The target is a transcriptional regulator of the ArsR family from Caldanaerobius, or possibly one domain of it. The site lies mainly on a helix near its C-terminus and on the loop that follows. The binder is a nanobody, numbered here sequentially along its chain and not by an antibody scheme.

Target sequence: MPDIQELKVKLFKGFSDYTRLSIVEALKKREKTVSELVEEIGSTQANISGHLRCLKEWGILGSRQEGRNIYYFIQDKKILDILKTADAVIANFIESLYKNSKVQPSL

Starting nanobody: QVQLQESGGGLVQAGGSLRLSCAASGSLNKNSPMGWYRQAPGKQRELVAVIVDTILVYADSVKGRFTISRDNAKNTVYLQMDSLRPEDTAVYYCNAKLELFAEEQYWGQGTQVTVSS

The predicted pose of the binder on its target:
Amino acid sequence: MPDIQELKVKLFKGFSDYTRLSIVEALKKREKTVSELVEEIGSTQANISGHLRCLKEWGILGSRQEGRNIYYFIQDKKILDILKTADAVIANFIESLYKNSKVQPSL
Amino acid sequence: QVQLQESGGGLVQAGGSLRLSCAASGSLNKNSPMGWYRQAPGKQRELVAVIVDTILVYADSVKGRFTISRDNAKNTVYLQMDSLRPEDTAVYYCNAKLELFAEEQYWGQGTQVTVSS
Repeated sequence: MPDIQELKVKLFKGFSDYTRLSIVEALKKREKTVSELVEEIGSTQANISGHLRCLKEWGILGSRQEGRNIYYFIQDKKILDILKTADAVIANFIESLYKNSKVQPSL
Repeated sequence: QVQLQESGGGLVQAGGSLRLSCAASGSLNKNSPMGWYRQAPGKQRELVAVIVDTILVYADSVKGRFTISRDNAKNTVYLQMDSLRPEDTAVYYCNAKLELFAEEQYWGQGTQVTVSS
């Protein structure tokens, strides 16, 4: 059985993919089907479906069936807090780049 | 080549609101930083806000009062300025870079914002 540090590693690895992160961002405001995610993200259905299985396995996403459609949603809203905190860290880095009213001192 | 056109400046009473717009021509995307600087008479140009993708950065003096936003479909960045103070009086300049670490910057001509008591 993995220890807590191994579980944290697996959680962060779940976010450490451009497409998986894009899927989670697309689901911030509402649940969506695979077709909606494909349209919004621009990847293939096979690729999106593979990432969705990964995100479900790690408990990041849930799904529900309504008629012929399967809707994916963010399982735990604390996932959104993780993304918000990551954005704050990135904002601090960007702010330091802009610190002297110049956008990229060179050399 | 990027050209930037600001609009929405004007005269407003203290406590009032204005919304600035900056339309860009050229090849910008959500990863191209866009933002606002301002320059008051006798002062150096200072950063007000910048947006890159989902990241919003504000100068301390405007946090909680100003909101930067972006419409990628229109290639336009906005600055919503609320609770305006006389010290916000300045020429506001739109700024853009093609990407975060690019050296080259693009500037608009500026739009005047005047906040009266």

At the outset, the nanobody's CDR2 and CDR3 lie against the target helix between Asp87 and Tyr98, and its framework also meets Tyr98 and the loop residue Val103. All structures and binding effects here come from computation, not measurement. Each mutant is made from, and compared with, the best design so far, called the reference.

## Mutant 1: Lys97Arg

Lys97, in the binder's CDR3, only grazes the target's Tyr98. Changing it to arginine is predicted to be helpful, and the mutant becomes the reference.

Arg97 rests against Tyr98 and hydrogen-bonds to the target's Ser101. The binder's Pro33 replaces Leu47 against Tyr98, and two more hydrogen bonds form: from the binder's Leu100 backbone to Tyr98, and from its Gln105 to the backbone of the target's Lys102. Arginine's flat guanidinium group probably suits an aromatic neighbor better than lysine's compact amine does.

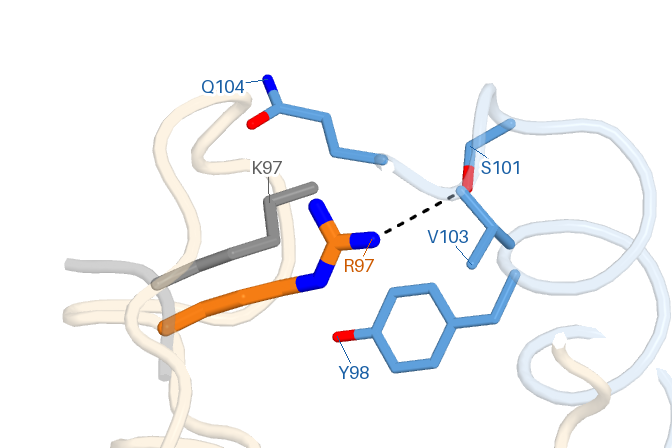
Lys97Arg near the target's Tyr98, Ser101, Val103 and Gln104, with the old side chain in gray, the new one in orange and target residues in blue. These views use one predicted model apiece and draw its polar contacts as dashes; a bond that most other predictions lack is treated as absent in the text.

## Mutant 2: Thr54Leu

In CDR2, Thr54 makes faint contact with the target's Glu25 and Asp87. Leucine here is predicted to be harmless, but brings no gain and is not kept. It brushes only Glu25, and these acidic neighbors probably offer little to a larger nonpolar group.

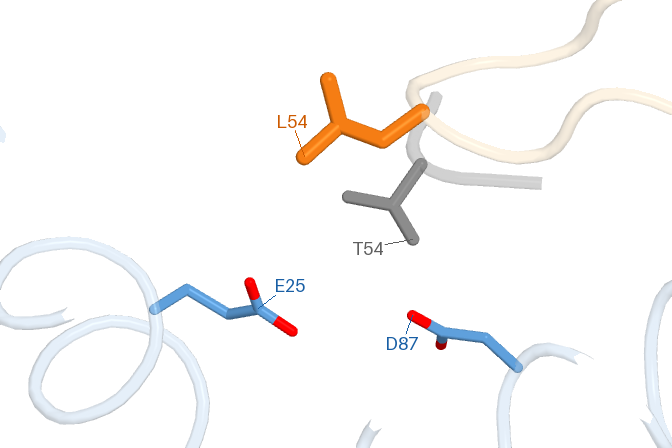
Thr54Leu beside the target's Glu25 and Asp87.

## Mutant 3: Tyr58Gln

Tyr58, also in CDR2, is just within reach of the target's Glu95. The change to glutamine is predicted to be neutral, so tyrosine stays. Gln58 has the same marginal contact, which suggests that the ring contributes little.

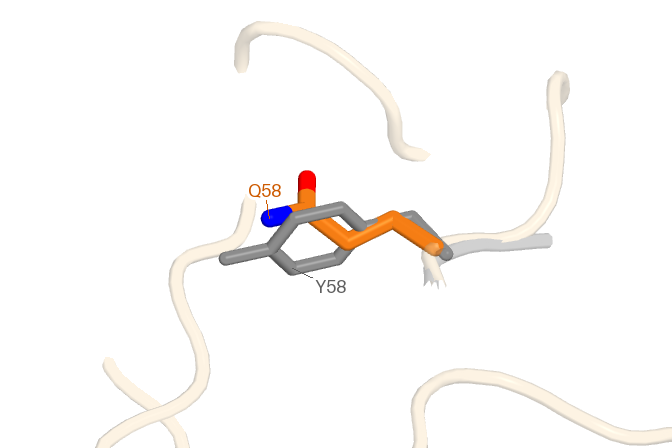
Tyr58Gln, with no target residue close enough to draw.

## Mutant 4: Ile55Asn and Arg97Trp

Ile55 of CDR2 sits against the target's Asp87, Ile90, Ala91 and Ile94, while Arg97 engages Tyr98 and Ser101. Together, the two mutations are predicted to be very harmful, and neither is kept.

The binder can no longer be placed reliably. Asparagine brings a polar amide to a mostly nonpolar patch, and tryptophan replaces a flexible charged group with a rigid, bulky one. Either or both could be responsible.

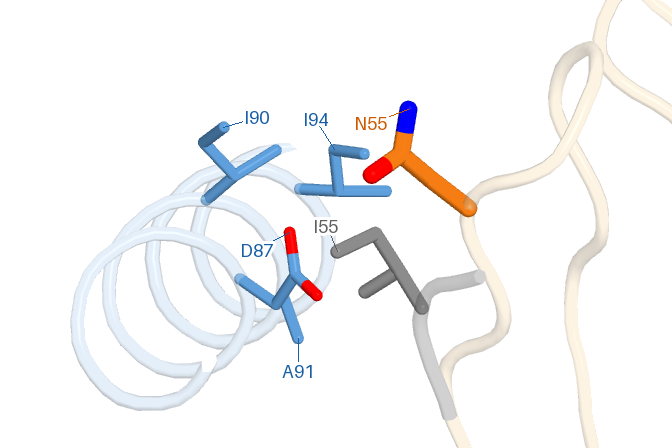
Ile55Asn among the target's Asp87, Ile90, Ala91 and Ile94.

## Mutant 5: Tyr58Phe

This mutation removes only the hydroxyl from Tyr58, at the fringe of the target's Glu95. The loss is predicted to be harmless, and the reference stands. Phe58 skims Glu95 just as lightly, so the hydroxyl appears dispensable.

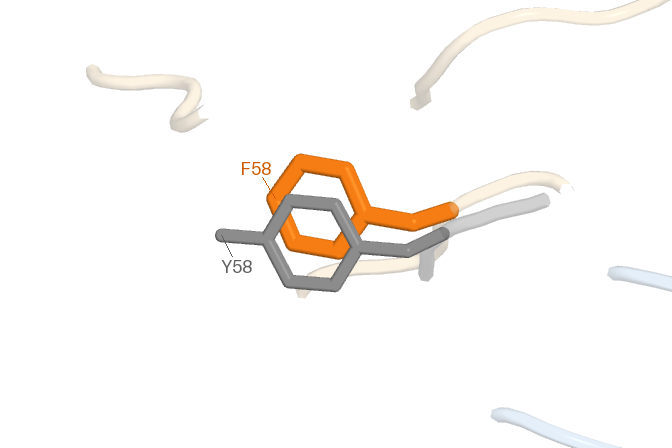
Tyr58Phe, with no target residue near enough to show.

## Mutant 6: Arg97Leu

Arg97 lies against the target's Tyr98 and bonds to Ser101. Replacing it with leucine is predicted to be harmful, so arginine remains.

The binder shifts, and its Leu97 meets the target's Val103 instead. The binder's Leu47 returns to Tyr98, its Tyr37 bonds to the Val103 backbone and its Thr54 bonds to Asp87. However, the Pro33 contact and the Leu100 and Gln105 hydrogen bonds gained in mutant 1 disappear. A nonpolar side chain alone seems unable to hold the arrangement that arginine supports.

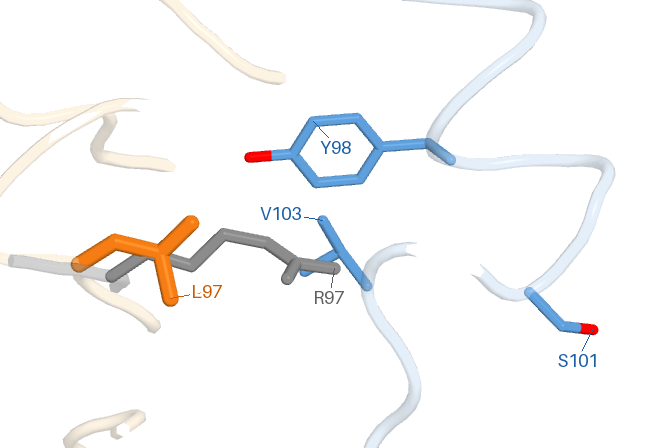
Leu replacing Arg at binder position 97, near the target's Tyr98, Ser101 and Val103.

## Mutant 7: Tyr58His

Histidine puts a smaller, more polar ring in place of Tyr58, which scarcely reaches the target's Glu95. The predicted effect is neutral, and the mutation is set aside. His58 is similarly remote, probably too far from the carboxylate to form a useful bond.

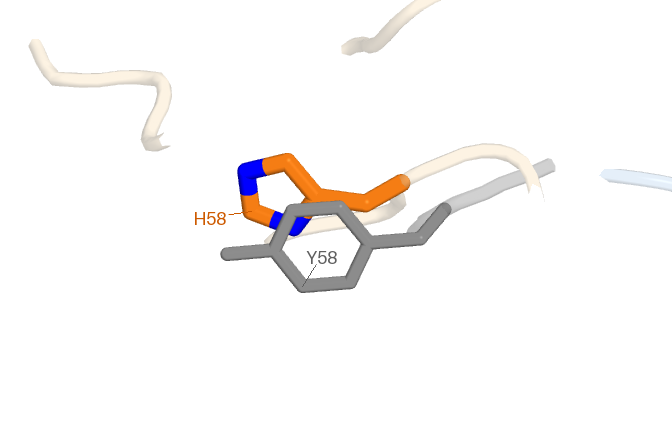
Tyr58His, with no target residue within drawing range.

## Mutant 8: Arg97Gly

Glycine removes the whole side chain with which Arg97 meets the target's Tyr98 and Ser101. This is predicted to be severely harmful and is discarded. No dependable binding arrangement emerges. Besides losing those contacts, glycine may loosen the base of CDR3.

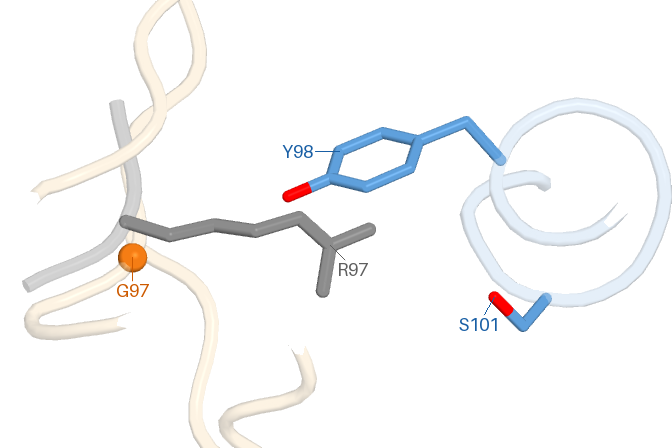
Arg97Gly beside the target's Tyr98 and Ser101.

## Mutant 9: Tyr58Asp

Aspartate introduces a negative charge where Tyr58 brushes the target's Glu95. It is predicted to be harmless, with no advantage over the reference.

Asp58 keeps the faint contact, while the binder's Gln105 loses its bond to the target's Lys102. That even a like charge is tolerated suggests position 58 lies largely outside the interface.

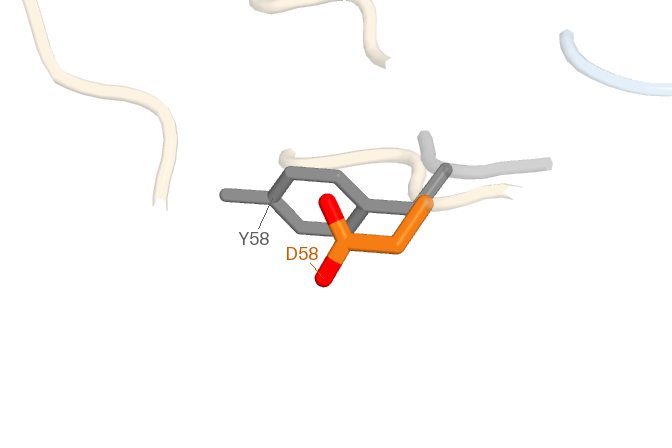
Tyr58Asp, with no target residue close enough to appear.

## Mutant 10: Ile55Arg

Ile55 covers the patch formed by the target's Asp87, Ile90, Ala91 and Ile94. Arginine in its place is predicted to be very harmful, and isoleucine is retained.

The complex no longer settles into a credible arrangement. Although arginine could in principle pair with Asp87, its long, charged side chain probably fits poorly against this close and mostly nonpolar surface.

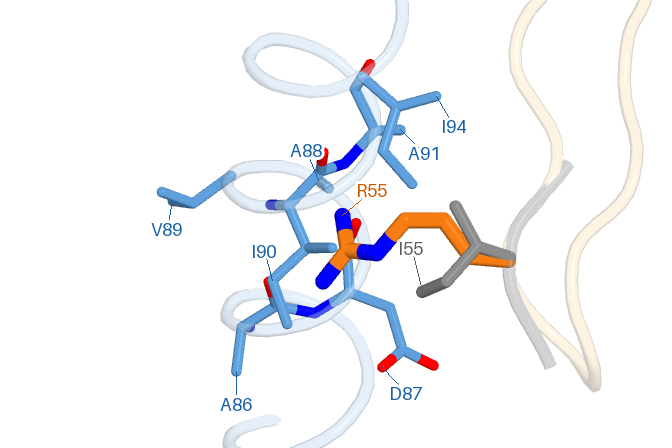
Ile55Arg laid onto the reference pose, beside target residues Ala86 through Ala91 and Ile94.

## Mutant 11: Asp53Tyr and Leu100Val

Asp53 in CDR2 has no consistent target contact. Leu100 in CDR3 leans on the target's Ile94, and its backbone bonds to Tyr98. The pair of mutations is predicted to be helpful, and both enter the reference.

Tyr53 grazes the target's Glu25, and Val100 keeps the backbone bond but leaves Ile94. The binder's Thr54 gains a hydrogen bond to Asp87, while its Arg97 and Gln105 lose theirs to Ser101 and Lys102. Removing a negative charge near Glu25 may help, as may a smaller side chain at 100, but their contributions cannot be separated.

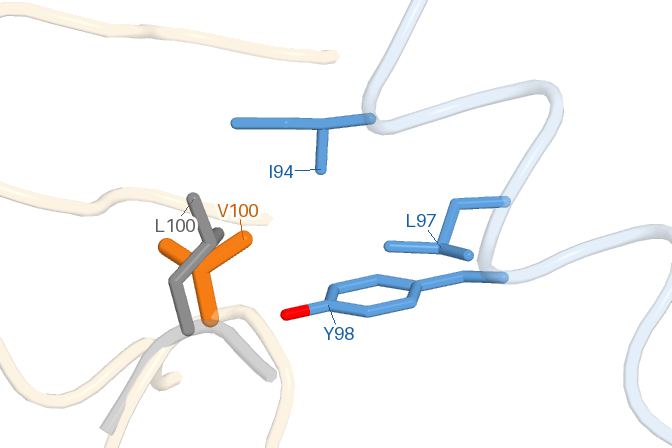
Leu100Val near the target's Ile94, Leu97 and Tyr98.

## Mutant 12: Arg97Lys

In the new reference, Arg97 still rests on the target's Tyr98. Restoring lysine is predicted to be strongly harmful, so arginine stays.

Lys97 hardly reaches the ring, and both the Pro33 contact and the Val100 backbone bond to Tyr98 are lost. New contacts from the binder's Arg45 to Val103 and Leu47 to Tyr98 do not compensate. Since the charge is unchanged, arginine's shape and reach are the likely advantage.

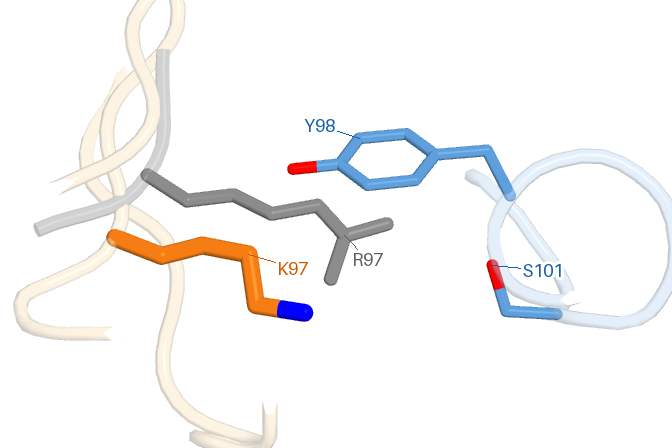
Arg97Lys beside the target's Tyr98 and Ser101.

## Mutant 13: Tyr53Phe

Tyr53 touches the target's Glu25 only lightly. Removing its hydroxyl is predicted to be harmless, and the reference is unchanged. Phe53 lies more fully against Glu25 without any benefit, suggesting that either ring serves.

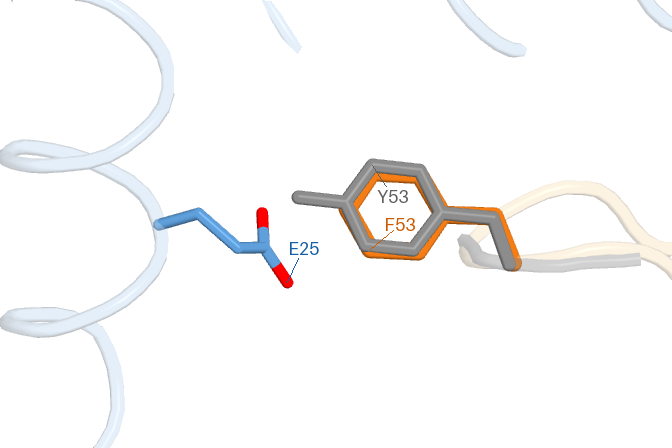
Tyr53Phe next to the target's Glu25.

## Mutant 14: Arg97Ala

Alanine leaves just a methyl group where Arg97 meets the target's Tyr98. The truncation is predicted to be harmful and is dropped.

Ala97 makes no lasting contact, and the Val100 backbone bond to Tyr98 disappears. Arginine again seems to support its neighbor's interaction as well as its own. The contacts do not explain why alanine costs less than lysine.

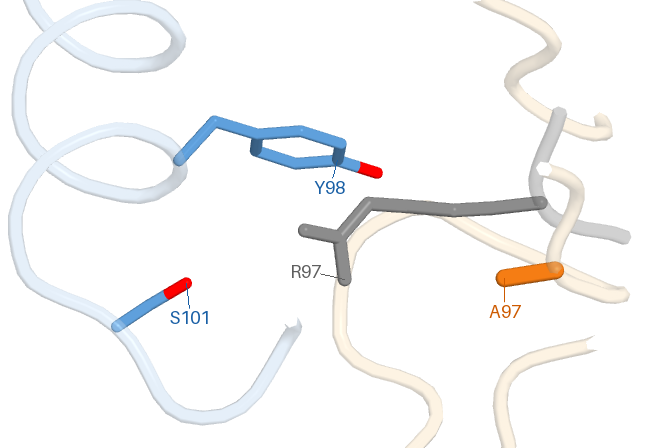
Arg97Ala near the target's Tyr98 and Ser101.

## Mutant 15: Tyr53Lys

Lysine places a positive charge where Tyr53 skims the target's Glu25. The exchange is predicted to be harmful, and tyrosine is kept.

Lys53 forms no salt bridge with Glu25 and instead grazes the target's Tyr18. The binder's Arg97 regains its bond to Ser101, but that is not enough. An uncharged ring may suit this edge better, though such faint contacts explain little.

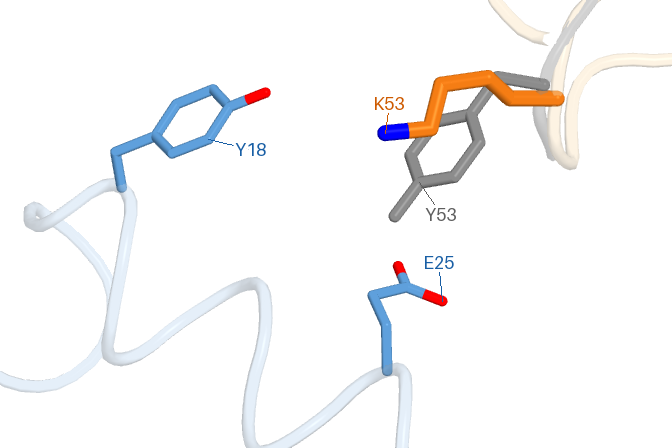
Tyr53Lys with the target's Tyr18 and Glu25.

## Mutant 16: Val52Trp

Val52 of CDR2 now makes only slight contact with the target's Ile94. Enlarging it to tryptophan is predicted to be harmful, so valine remains.

Trp52 does press against Ile94, but the binder's Pro33 loses its contact with Tyr98. The large ring may gain its own contact by disturbing the fit nearby.

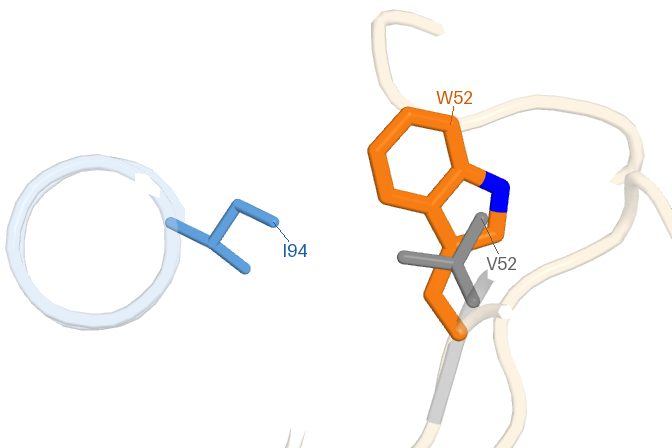
Val52Trp beside the target's Ile94.

## Mutant 17: Ile55Val

In this reference, Ile55 lies against the target's Asp87, Ile90 and Ala91. Shortening it by one carbon is predicted to be helpful, and the mutant becomes the reference.

Val55 keeps all three contacts, and the binder's Leu47 comes back against Tyr98. Valine preserves the branched, nonpolar character, and its smaller size may let the binder seat more closely along the helix.

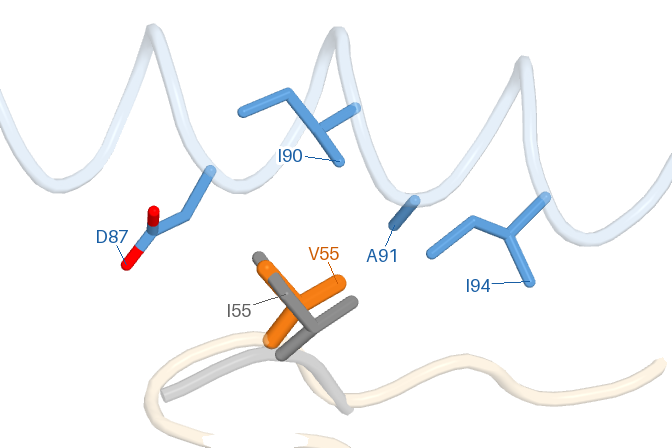
Ile55Val among the target's Asp87, Ile90, Ala91 and Ile94.

## Mutant 18: Leu56Val and Glu103Lys

Leu56 in CDR2 just reaches the target's Ala91, and Glu103 in CDR3 has no regular partner. The combination is predicted to be neutral and is not adopted.

Val56 remains marginal, and Lys103 also finds no partner. The binder's Pro33 and Leu47 both leave Tyr98, and the contacts do not explain why this costs nothing overall.

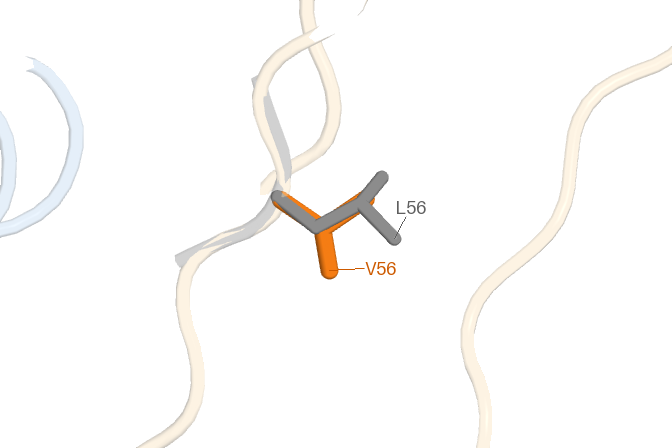
Leu56Val, with no target residue close enough to draw.

## What the target asks of a binder

The best design is mutant 17, which carries Asp53Tyr, Ile55Val, Lys97Arg and Leu100Val. It is predicted to bind far better than the starting nanobody, with moderate confidence in the modelled interface.

Final nanobody: QVQLQESGGGLVQAGGSLRLSCAASGSLNKNSPMGWYRQAPGKQRELVAVIVYTVLVYADSVKGRFTISRDNAKNTVYLQMDSLRPEDTAVYYCNARLEVFAEEQYWGQGTQVTVSS

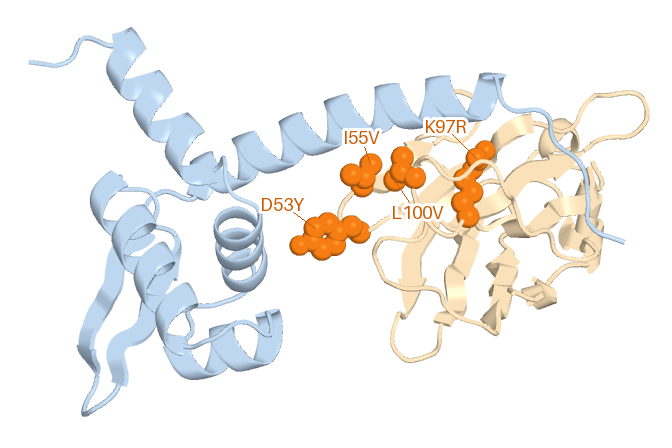
The final complex, with the target in pale blue, the binder in pale orange and the side chains that differ from the start as orange spheres.

The predictions favor a binder that surrounds the target's Tyr98. In the final model, the binder's Pro33, Leu47, Val50 and Arg97 touch it, and the Val100 backbone bonds to it. Position 97 does best with arginine, while lysine, leucine, alanine and glycine all fare worse. Its bond to the target's Ser101, present in the final model, comes and goes and seems less important than its contact with Tyr98.

Along the helix, the models favor a small, branched, nonpolar residue at binder position 55, facing Asp87, Ile90 and Ala91, with the binder's Thr54 bonding to Asp87 alongside. The binder's Val57 covers Ala91, Ile94 and Glu95, and its Phe101 meets Phe93 and Leu97. Framework residues Tyr37, Arg45 and Trp107 hold the target's loop from Val103 to Ser106. Positions 57 and 101 and these framework residues are untested, so their preferences remain open.

At the binder's edge, position 53 does equally well with tyrosine or phenylalanine, and position 58 tolerates every replacement tried. The predictions argue against arginine at 55, lysine at 53, the bulk of tryptophan at 52 and, above all, giving up arginine at 97.